User: The target is a DUF2267 domain-containing protein from Hyphomicrobiales, possibly just one domain of it, and the design is a 69-residue minibinder.

Target: MAGTSISTLTHSAQQAQEWVNELALDLSWSHPRAYRLLRCVLHQIRDWLPQEEMADLSAQLPTLIRGVYFEGWDPLVPPVWERLRVVSE

Starting binder: QHDDFMADILGFIFKSLKDVVKEVIKEDDDDDDYTDDDIEKIAKIIMKKFRKLFEKIIKKKKKKKKKKQ

In silico complex, binder last:
């Protein structure tokens, strides 16, 4: 059933599970609740970062977490920092 | 300059994460069980986990900026 190519996919799932497990442990939360938080956090980070940094961050994520990070992403919506026009300028 | 800009962005991300935590807790009808201090502690834990990733992005950006500059 799970061939050599499937074992690569299984490793990716294991990495995503480790992220959820660690967060759930740190917060003393259930795994589904920790996952919901992680998903929302990833989306918030994605939406705030400038375009280049947003893409660079995605490259640091495990494959399945990267999929969650891009879920529902609209490339036509400018990042939040751009809409605020950076107060420091 | 650019480092100051990214620090500002990370600060805003931290503030927004507190709202995200509140929303997740509210979805489970648990918001009465968490103080503002608890919410902040959770947001700090999240930021700590992402800090290494943010540092990598900032370091990579500096290398590109030095090469471009």
């Amino acid at each position: 059933m799970a061939g050599t190519s499937i074992s690569t996919l299984t490793h990716s799932a294991q990495q995503a599970q480790e992220w959820v497990n660690e967060l759930a442990l740190d917060l003393s939360w259930s795994h589904p609740r920790a996952y919901r938080l992680l998903r929302c956090v990833l989306h918030q980070i994605r939406d705030w970062l400038p375009q280049e940094e947003m893409a660079d961050l995605s490259a640091q994520l495990p494959t399945l977490i990267r999929g969650v990070y891009f879920e529902g992403w609209d490339p036509l919506v400018p990042p939040v920092w751009e809409r605020l026009r950076v107060v420091s300028e | 300059q650019h480092d100051d800009f990214m620090a500002d962005i990370l600060g805003f991300i931290f503030k927004s994460l507190k709202d995200v935590v509140k929303e997740v807790i509210k979805e489970d009808d648990d918001d009465d069980d968490y103080t503002d201090d608890d919410i902040e502690k959770i947001a700090k834990i999240i930021m700590k986990k992402f800090r290494k990733l943010f540092e990598k992005i900032i370091k990579k950006k500096k290398k590109k900026k030095k090469k471009k500059q």

What is the site like?

Reply: It is mostly helical. The target's nonpolar Leu37, Val41, Ile45 and Leu57 are accompanied by basic Arg33 and Arg36 and acidic Glu22, Asp26, Glu52, Glu53 and Asp56. The binder presents two helices joined by a loop. All structures and outcomes here are computed, not measured. Mutations are always in the binder, and the partners they touch belong to the target.

User: In p.His2Tyr/p.Phe5Tyr/p.Lys49Arg/p.Lys52Pro, His2 grazes target Glu53, Phe5 meets Pro50 and Trp81, Lys49 touches Leu23 and pairs with Glu22 and Asp26, and Lys52 is free. Does this variant retain less predicted affinity than the start?

Reply: No, it holds more and becomes the running best. Tyr2 packs against and hydrogen-bonds to Glu53, a plausible source of the gain. Tyr5 keeps its partners, Arg49 keeps both salt bridges, and Pro52 stays clear.

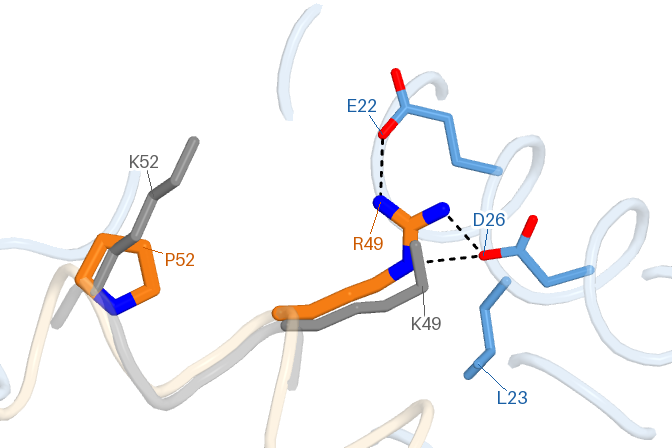
Binder p.Lys49Arg/p.Lys52Pro with target Glu22, Leu23 and Asp26; old side chains are gray, new ones orange and target residues blue. Each close-up shows one of several predicted models, with close polar atoms joined by dashes; the text goes by what most predictions agree on, which may be fewer bonds.

User: Tyr5 rests on target Pro50 and Trp81, Leu17 on Val41 and Gln44, Val20 on Cys40 and Gln44, and Phe54 on Ile45 and Leu57. Is p.Tyr5Trp/p.Leu17Gln/p.Val20Ala/p.Phe54Val likely to make the binder stickier?

Reply: No, likely less sticky. Trp5 loses Pro50, Gln17 and Ala20 lose Gln44, and Val54 hardly reaches Leu57. Thinner nonpolar packing probably explains it.

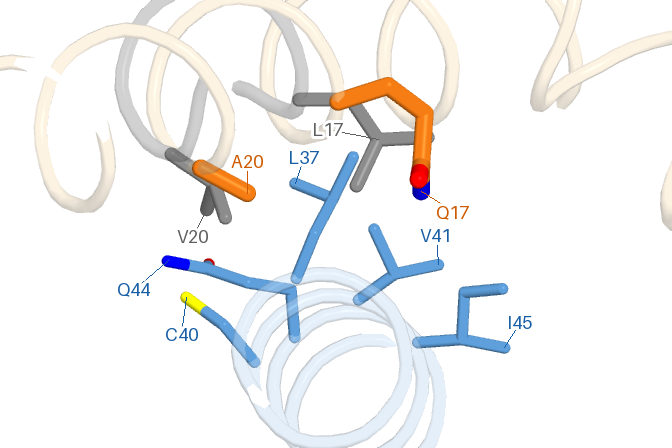
Binder p.Leu17Gln/p.Val20Ala with target Cys40, Val41 and Gln44.

User: In p.Phe12Tyr/p.Ile25Tyr/p.Ile46Leu/p.Phe50Val, Phe12 touches target Trp48 and Trp81, Ile25 Trp29, Ile46 Leu37 and Val41, and Phe50 Trp19, Val41, Leu42 and Ile45. Is this a poorer binder than the running best?

Reply: Yes, far poorer in prediction. Tyr12 hydrogen-bonds to Gln44, Tyr25 adds Arg33 and Leu46 adds Leu23, but Val50 keeps only Ile45. Losing the ring may leave a hollow in the interface.

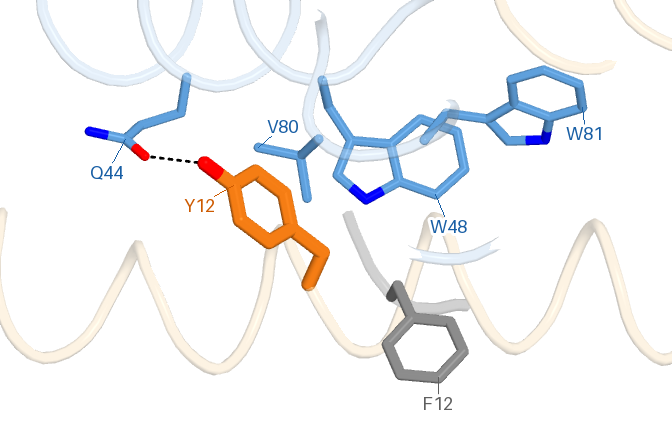
Binder p.Phe12Tyr with target Gln44, Trp48, Val80 and Trp81.

User: Tyr2 bonds to target Glu53, Glu27 brushes Arg36, Ile42 meets Leu27, and Leu53 meets Trp19, Leu57 and Gln60. Does p.Tyr2Trp/p.Glu27Asp/p.Ile42Val/p.Leu53Met retain less affinity?

Reply: Yes, it is predicted to retain less. Val42 adds Trp29, Met53 adds Leu61 and a backbone hydrogen bond with Gln60, and Asp27 remains marginal. Trp2 loses the Glu53 hydrogen bond, which may be the cost.

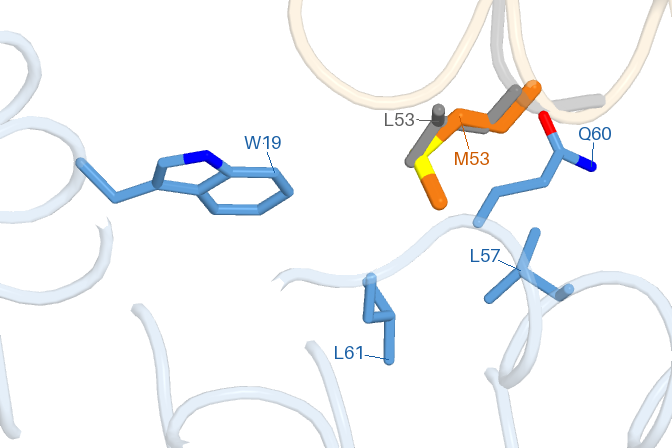
Binder p.Leu53Met with target Trp19, Leu57, Gln60 and Leu61.

User: Ser16 lies against target Gln44 and Trp48, Ile42 against Leu27, and Ile45 against Asp26 and Leu27. Is p.Ser16Ala/p.Ile42Val/p.Ile45Thr likely to be stickier?

Reply: No, likely about unchanged, so the running best stands. Ala16 keeps Trp48, Val42 adds Trp29, and Thr45 keeps both partners. Smaller side chains seem adequate here.

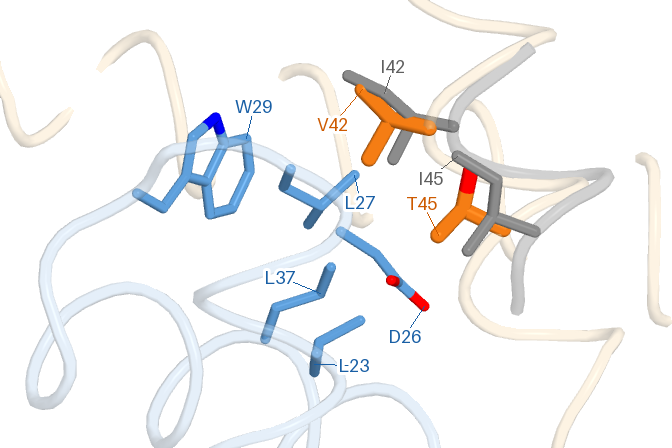
Binder p.Ile42Val/p.Ile45Thr with target Asp26, Leu27 and Trp29.

User: With p.Leu17Asp/p.Asp30Trp/p.Ile46Met/p.Phe50Arg, Leu17, Ile46 and Phe50 all currently touch target Val41, and Asp30 pairs with Arg33. Is this a poorer binder?

Reply: Yes, much poorer as modelled, and it sits differently. Met46 keeps its partners, but Asp17 and Trp30 only graze the target and Arg50 has no lasting contact. Burying charges against a nonpolar surface is probably too costly.

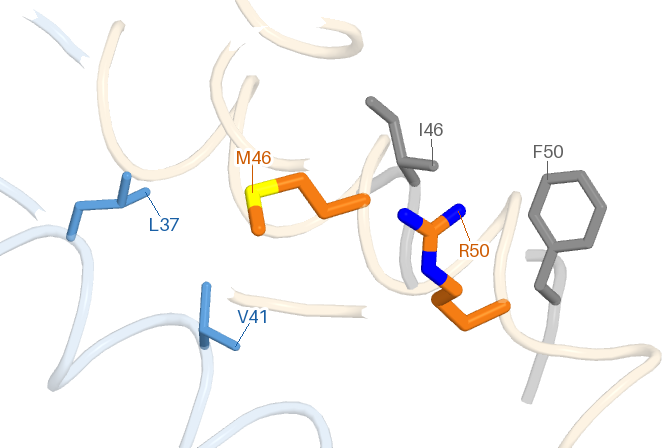
Binder p.Ile46Met/p.Phe50Arg with target Leu37 and Val41, the old binder overlaid on the new pose.

User: Ile9 contacts target Pro50 and Trp81, Glu27 brushes Arg36, Tyr34 hydrogen-bonds to Trp29, and Lys56 touches Gln60. Does p.Ile9Val/p.Glu27Lys/p.Tyr34Phe/p.Lys56Ile retain less affinity?

Reply: Yes, less is predicted. Ile56 keeps Gln60, but Val9 and Phe34 barely reach the target and Lys27 disengages. The shorter side chain and missing hydroxyl could both contribute.

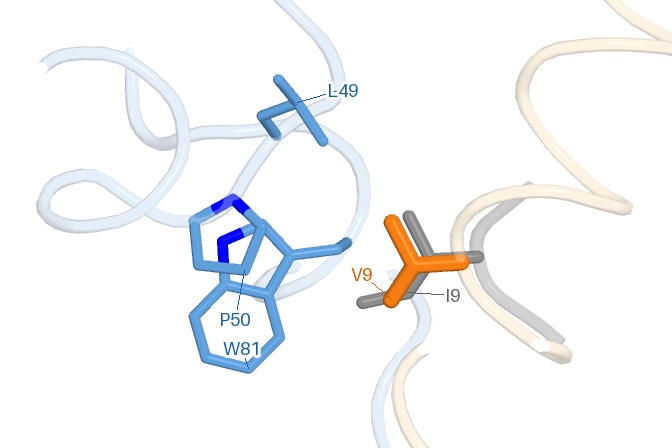
Binder p.Ile9Val with target Leu49, Pro50 and Trp81.

User: Ser16 touches target Gln44 and Trp48, Ile42 touches Leu27, and Arg49 pairs with Glu22 and Asp26. Is p.Ser16Ala/p.Ile42Gln/p.Arg49Tyr likely to be stickier?

Reply: No, likely far less sticky. Ala16 only skims Gln44, and Gln42 keeps Leu27. Tyr49 hydrogen-bonds to Asp26 and the backbone of Glu22 and Leu23, but these neutral bonds may be poor substitutes for salt bridges.

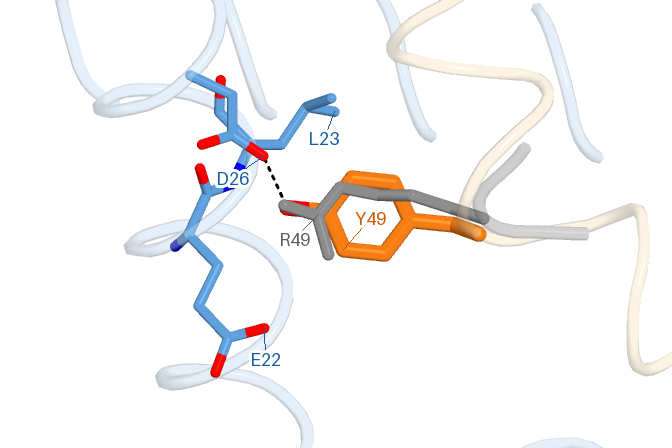
Binder p.Arg49Tyr with target Glu22, Leu23 and Asp26.

User: In p.Phe12Gly/p.Asp30Glu/p.Lys65Leu, Phe12 lies on target Trp48 and Trp81, Asp30 pairs with Arg33, and Lys65 is free. Is this a poorer binder?

Reply: No, it is predicted to be better and becomes the running best. Gly12 barely meets Trp48, and Glu30 and Leu65 make no stable contact. Binder Ile13 gains target Ile45, perhaps through closer seating, but the contacts don't really explain the improvement.

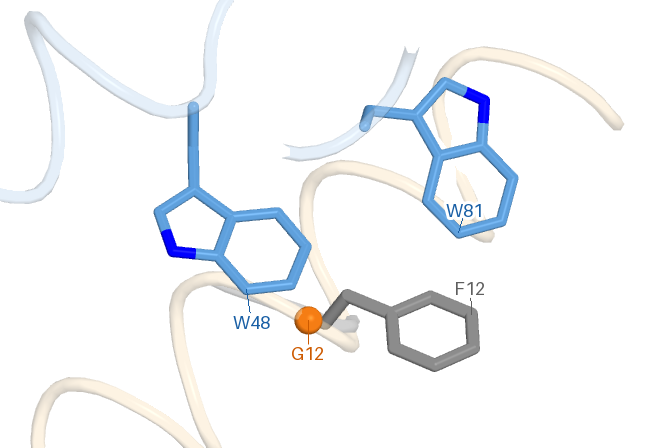
Binder p.Phe12Gly with target Trp48 and Trp81.

User: Tyr5 covers target Pro50 and Trp81, Val24 meets Trp29 and Leu37, Asp28 pairs with Arg33 and Arg36, and Phe50 spans Trp19, Val41, Leu42 and Ile45. Does p.Tyr5Asn/p.Val24Asn/p.Asp28Gln/p.Phe50Val retain less affinity?

Reply: Yes, far less in prediction. Asn5 lets go, Asn24 loses Trp29, Gln28 trades salt bridges for hydrogen bonds, and Val50 again keeps only Ile45. Both packing and charge pairing probably suffer.

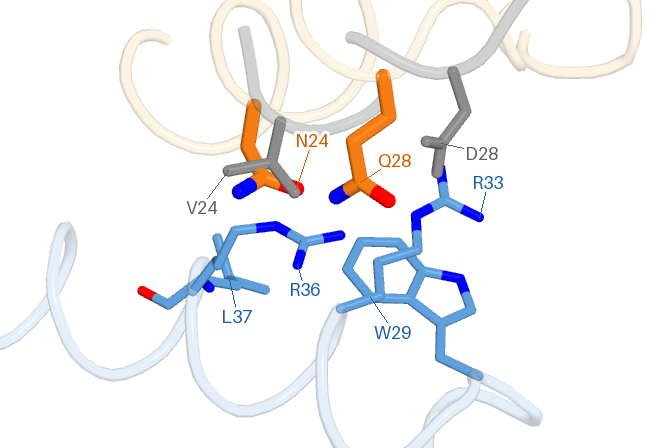
Binder p.Val24Asn/p.Asp28Gln with target Trp29, Arg33, Arg36 and Leu37.

User: Tyr2 bonds to target Glu53, while Arg49, Lys60 and Lys64 pair with Glu22, Asp56 and Glu52, respectively. Is p.Tyr2Phe/p.Arg49His/p.Lys60Thr/p.Lys64Tyr likely to be stickier?

Reply: No, likely less sticky. Phe2 scarcely contacts Glu53, His49 moves to Trp19, and Thr60 and Tyr64 disengage. Leaving these acids without their usual partners is the probable cause.

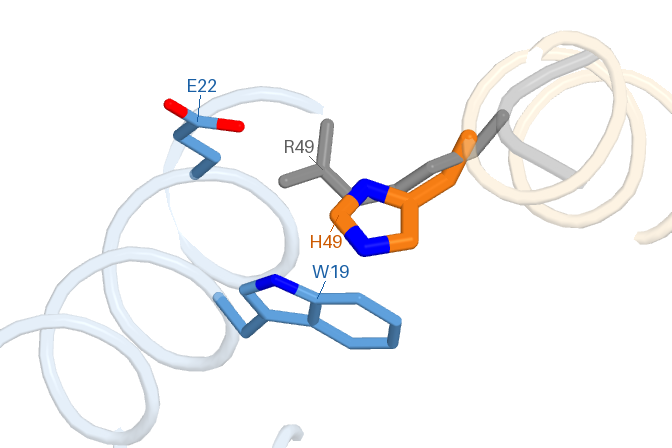
Binder p.Arg49His with target Trp19 and Glu22.

User: For p.Asp8Ser/p.Ile42Phe/p.Ile45His/p.Lys56Leu, Asp8 touches target Trp81, Ile42 Leu27, and Ile45 Asp26 and Leu27, while Lys56 hydrogen-bonds to Gln60. Is this a poorer binder?

Reply: No, it is modelled as roughly equivalent and isn't carried forward. Ser8 and Leu56 keep their neighbours, Phe42 adds Trp29, and His45 hydrogen-bonds to Asp26. These positions appear accommodating.

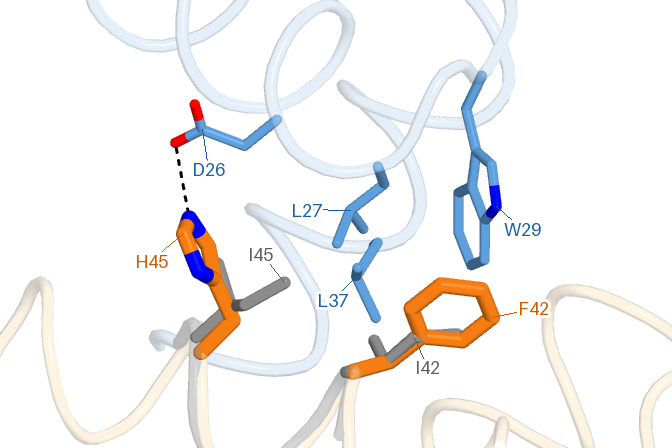
Binder p.Ile42Phe/p.Ile45His with target Asp26, Leu27 and Trp29.

User: Ile13 nestles against target Ile45, Trp48 and Leu49, Asp28 pairs with Arg33 and Arg36, Lys56 bonds to Gln60, and Lys60 pairs with Asp56. Does p.Ile13Gln/p.Asp28Lys/p.Lys56Met/p.Lys60Tyr retain less affinity?

Reply: Yes, much less is predicted, and the binder shifts. Gln13 keeps only Trp48, Lys28 loses both arginines, Met56 moves to Leu57 and Tyr60 to Glu53. Charge repulsion and a polar group in a greasy patch are plausible causes.

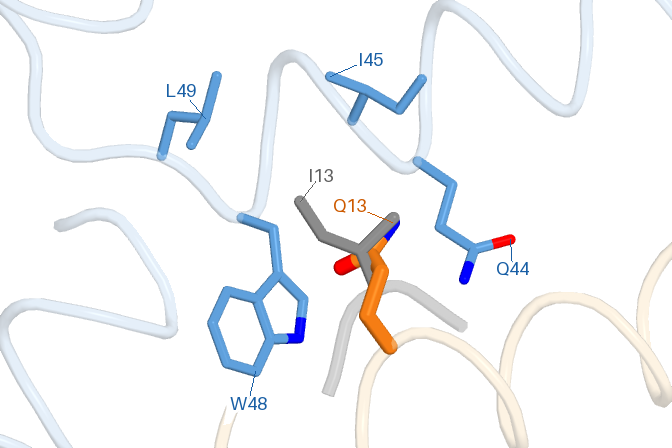
Binder p.Ile13Gln with target Ile45, Trp48 and Leu49.

User: Phe14 is free, Ile42 touches target Leu27, and Leu53 touches Leu57 and Gln60. Is p.Phe14His/p.Ile42Val/p.Leu53Met likely to be stickier?

Reply: No, likely much the same. His14 stays free and Val42 keeps Leu27. Met53 adds Trp19, Leu61 and the backbone bond with Gln60, possibly offset by binder Lys56 losing its own Gln60 bond.

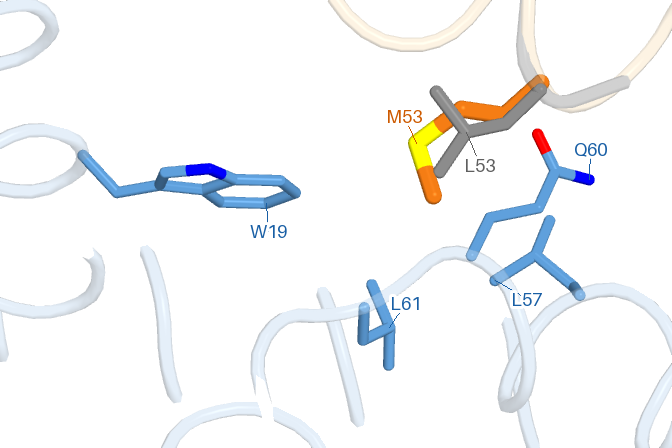
Binder p.Leu53Met with target Trp19, Leu57, Gln60 and Leu61.

User: In p.Leu10Ile/p.Ile46Val/p.Leu53Met, Leu10 is free, Ile46 meets target Leu37 and Val41, and Leu53 meets Leu57 and Gln60. Is this a poorer binder?

Reply: No, about equivalent in prediction. Ile10 stays free, Val46 loses Leu37, and Met53 extends its reach as before. Modest nonpolar swaps seem tolerated here.

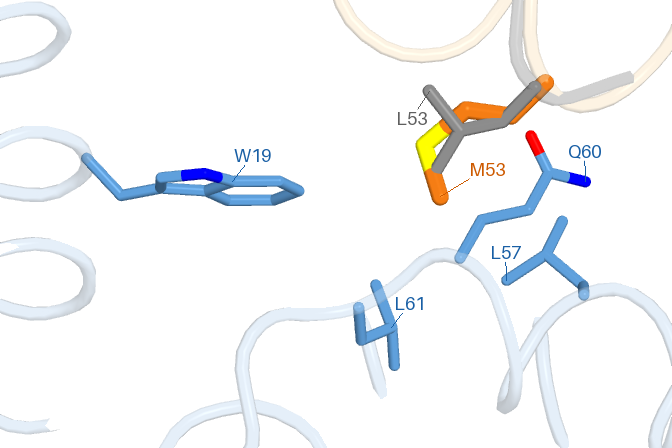
Binder p.Leu53Met beside target Trp19, Leu57, Gln60 and Leu61.

User: Gly12 grazes target Trp48, Glu27 pairs with Arg36, Tyr34 bonds to Trp29, and Phe50 occupies its nonpolar patch. Does p.Gly12Val/p.Glu27Tyr/p.Tyr34Ile/p.Phe50Tyr retain less affinity?

Reply: Yes, far less as computed, with a different pose. Ile34 touches Trp29 and Arg33, while Val12, Tyr27 and Tyr50 have no stable contacts. Even a hydroxyl may be unwelcome at binder position 50, though the other mutations cloud that inference.

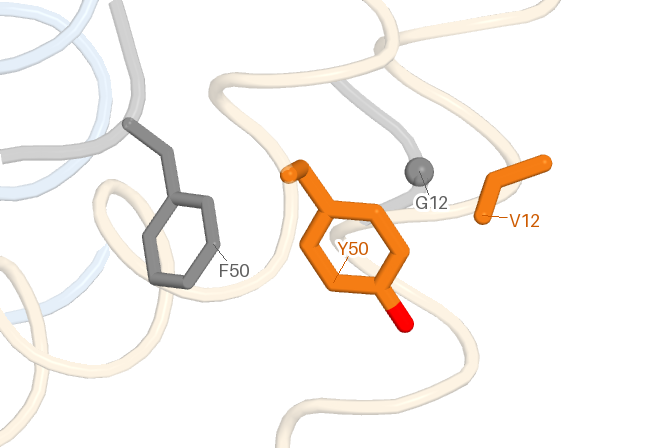
Binder p.Gly12Val/p.Phe50Tyr, the old binder overlaid on the new pose, with no target residue close enough to draw.

User: Arg49 pairs with target Glu22, Phe54 covers Ile45 and Leu57, and Lys61 touches Glu53 and pairs with Glu52. Is p.Arg49Glu/p.Phe54Met/p.Lys61Arg likely to be stickier?

Reply: No, likely less sticky. Arg61 pairs with Glu52 and Asp56, but Met54 exchanges Ile45 for Leu49, and Glu49 sits near Glu22, where like charges presumably repel.

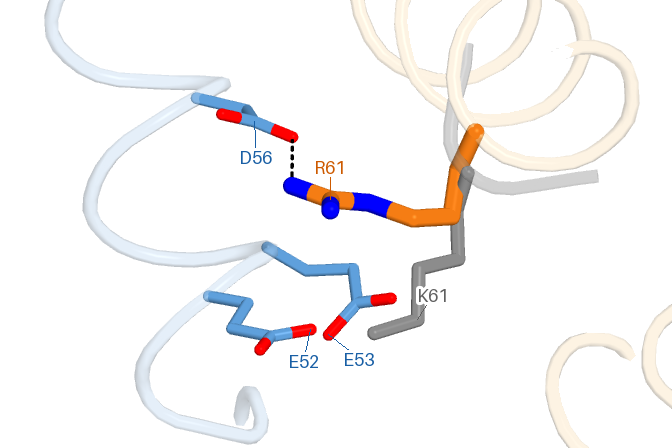
Binder p.Lys61Arg with target Glu52, Glu53 and Asp56.

User: In p.Phe54Asp/p.Lys60Val/p.Lys61Met, Phe54 covers target Ile45 and Leu57, Lys60 pairs with Asp56, and Lys61 with Glu52. Is this a poorer binder?

Reply: Yes, it is predicted to be far poorer. Asp54 loses contact, and Val60 and Met61 lean on Glu53 without salt bridges. An acid seems ill suited to the surface the ring covered.

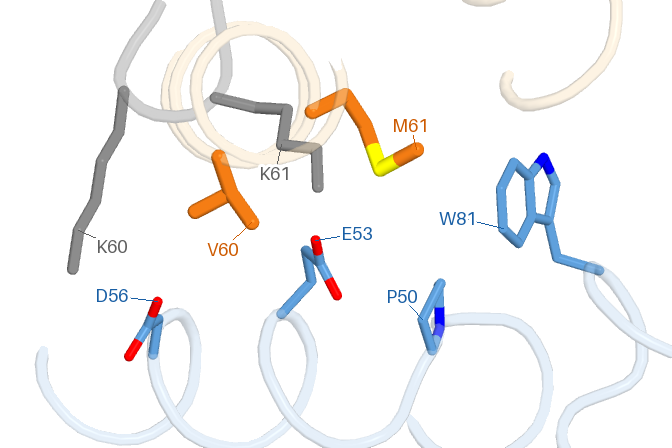
Binder p.Lys60Val/p.Lys61Met with target Glu53, Asp56 and Trp81, the old binder overlaid on the new pose.

User: Glu23 is free, Arg49 pairs with target Glu22, Leu53 touches Leu57 and Gln60, and Lys60 pairs with Asp56. Does p.Glu23Asn/p.Arg49Lys/p.Leu53Met/p.Lys60Asp retain less affinity?

Reply: No, its predicted affinity is about the same. Asn23 stays free, Lys49 pairs with Glu22 and Asp26, and Met53 again reaches Trp19 and Leu61. Asp60 disengages, but binder Lys64 picks up Asp56, perhaps compensating.

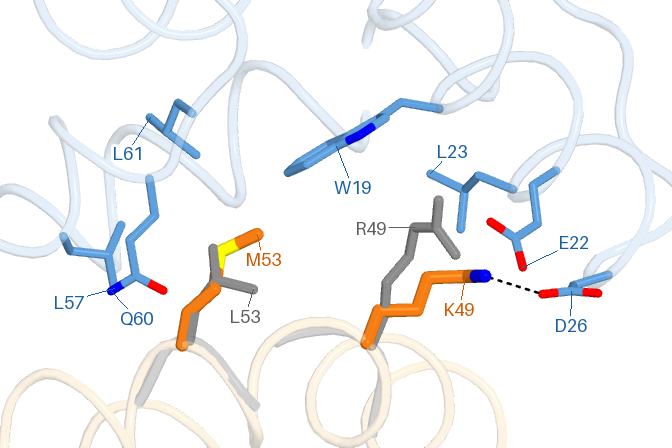
Binder p.Arg49Lys/p.Leu53Met with target Trp19, Glu22, Asp26, Leu57, Gln60 and Leu61.

User: Which design is best overall?

Reply: The one combining p.His2Tyr/p.Phe5Tyr/p.Lys49Arg/p.Lys52Pro with p.Phe12Gly/p.Asp30Glu/p.Lys65Leu. It is predicted to bind far better than the start, with a confidently modelled interface.

Final binder: QYDDYMADILGGIFKSLKDVVKEVIKEDDEDDDYTDDDIEKIAKIIMKRFRPLFEKIIKKKKKKLKKKQ

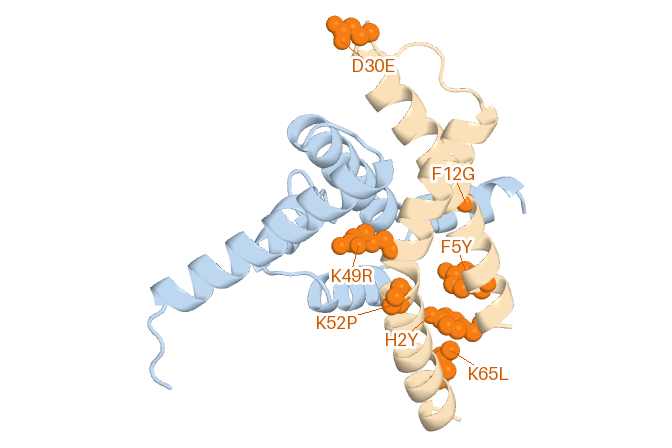
The final complex, with the target pale blue, the binder pale orange and side chains differing from the start as orange spheres.

User: What does this target want from a binder?

Reply: Mutations came in groups, so individual roles are inferred. The predictions favor a nonpolar core, with binder Phe50 against target Trp19, Val41, Leu42 and Ile45, and Phe54 against Ile45 and Leu57. Binder Ile9, Ile13, Leu17, Val20 and Val24 extend that packing, with Tyr5 on target Pro50 and Trp81.

Around it, they favor binder Tyr2 bonding to target Glu53, Tyr34 to Trp29, Asp28 facing Arg33 and Arg36, arginine or lysine at 49 facing Glu22, and basic residues around 61 and 64 facing Glu52 and Asp56. Binder position 12 needs no ring, and 42, 45, 46, 53 and 56 accept some variation.

They disfavor shrinking the core phenylalanines, putting polar or charged groups into the core, and removing or reversing the charges at binder positions 28 and 49.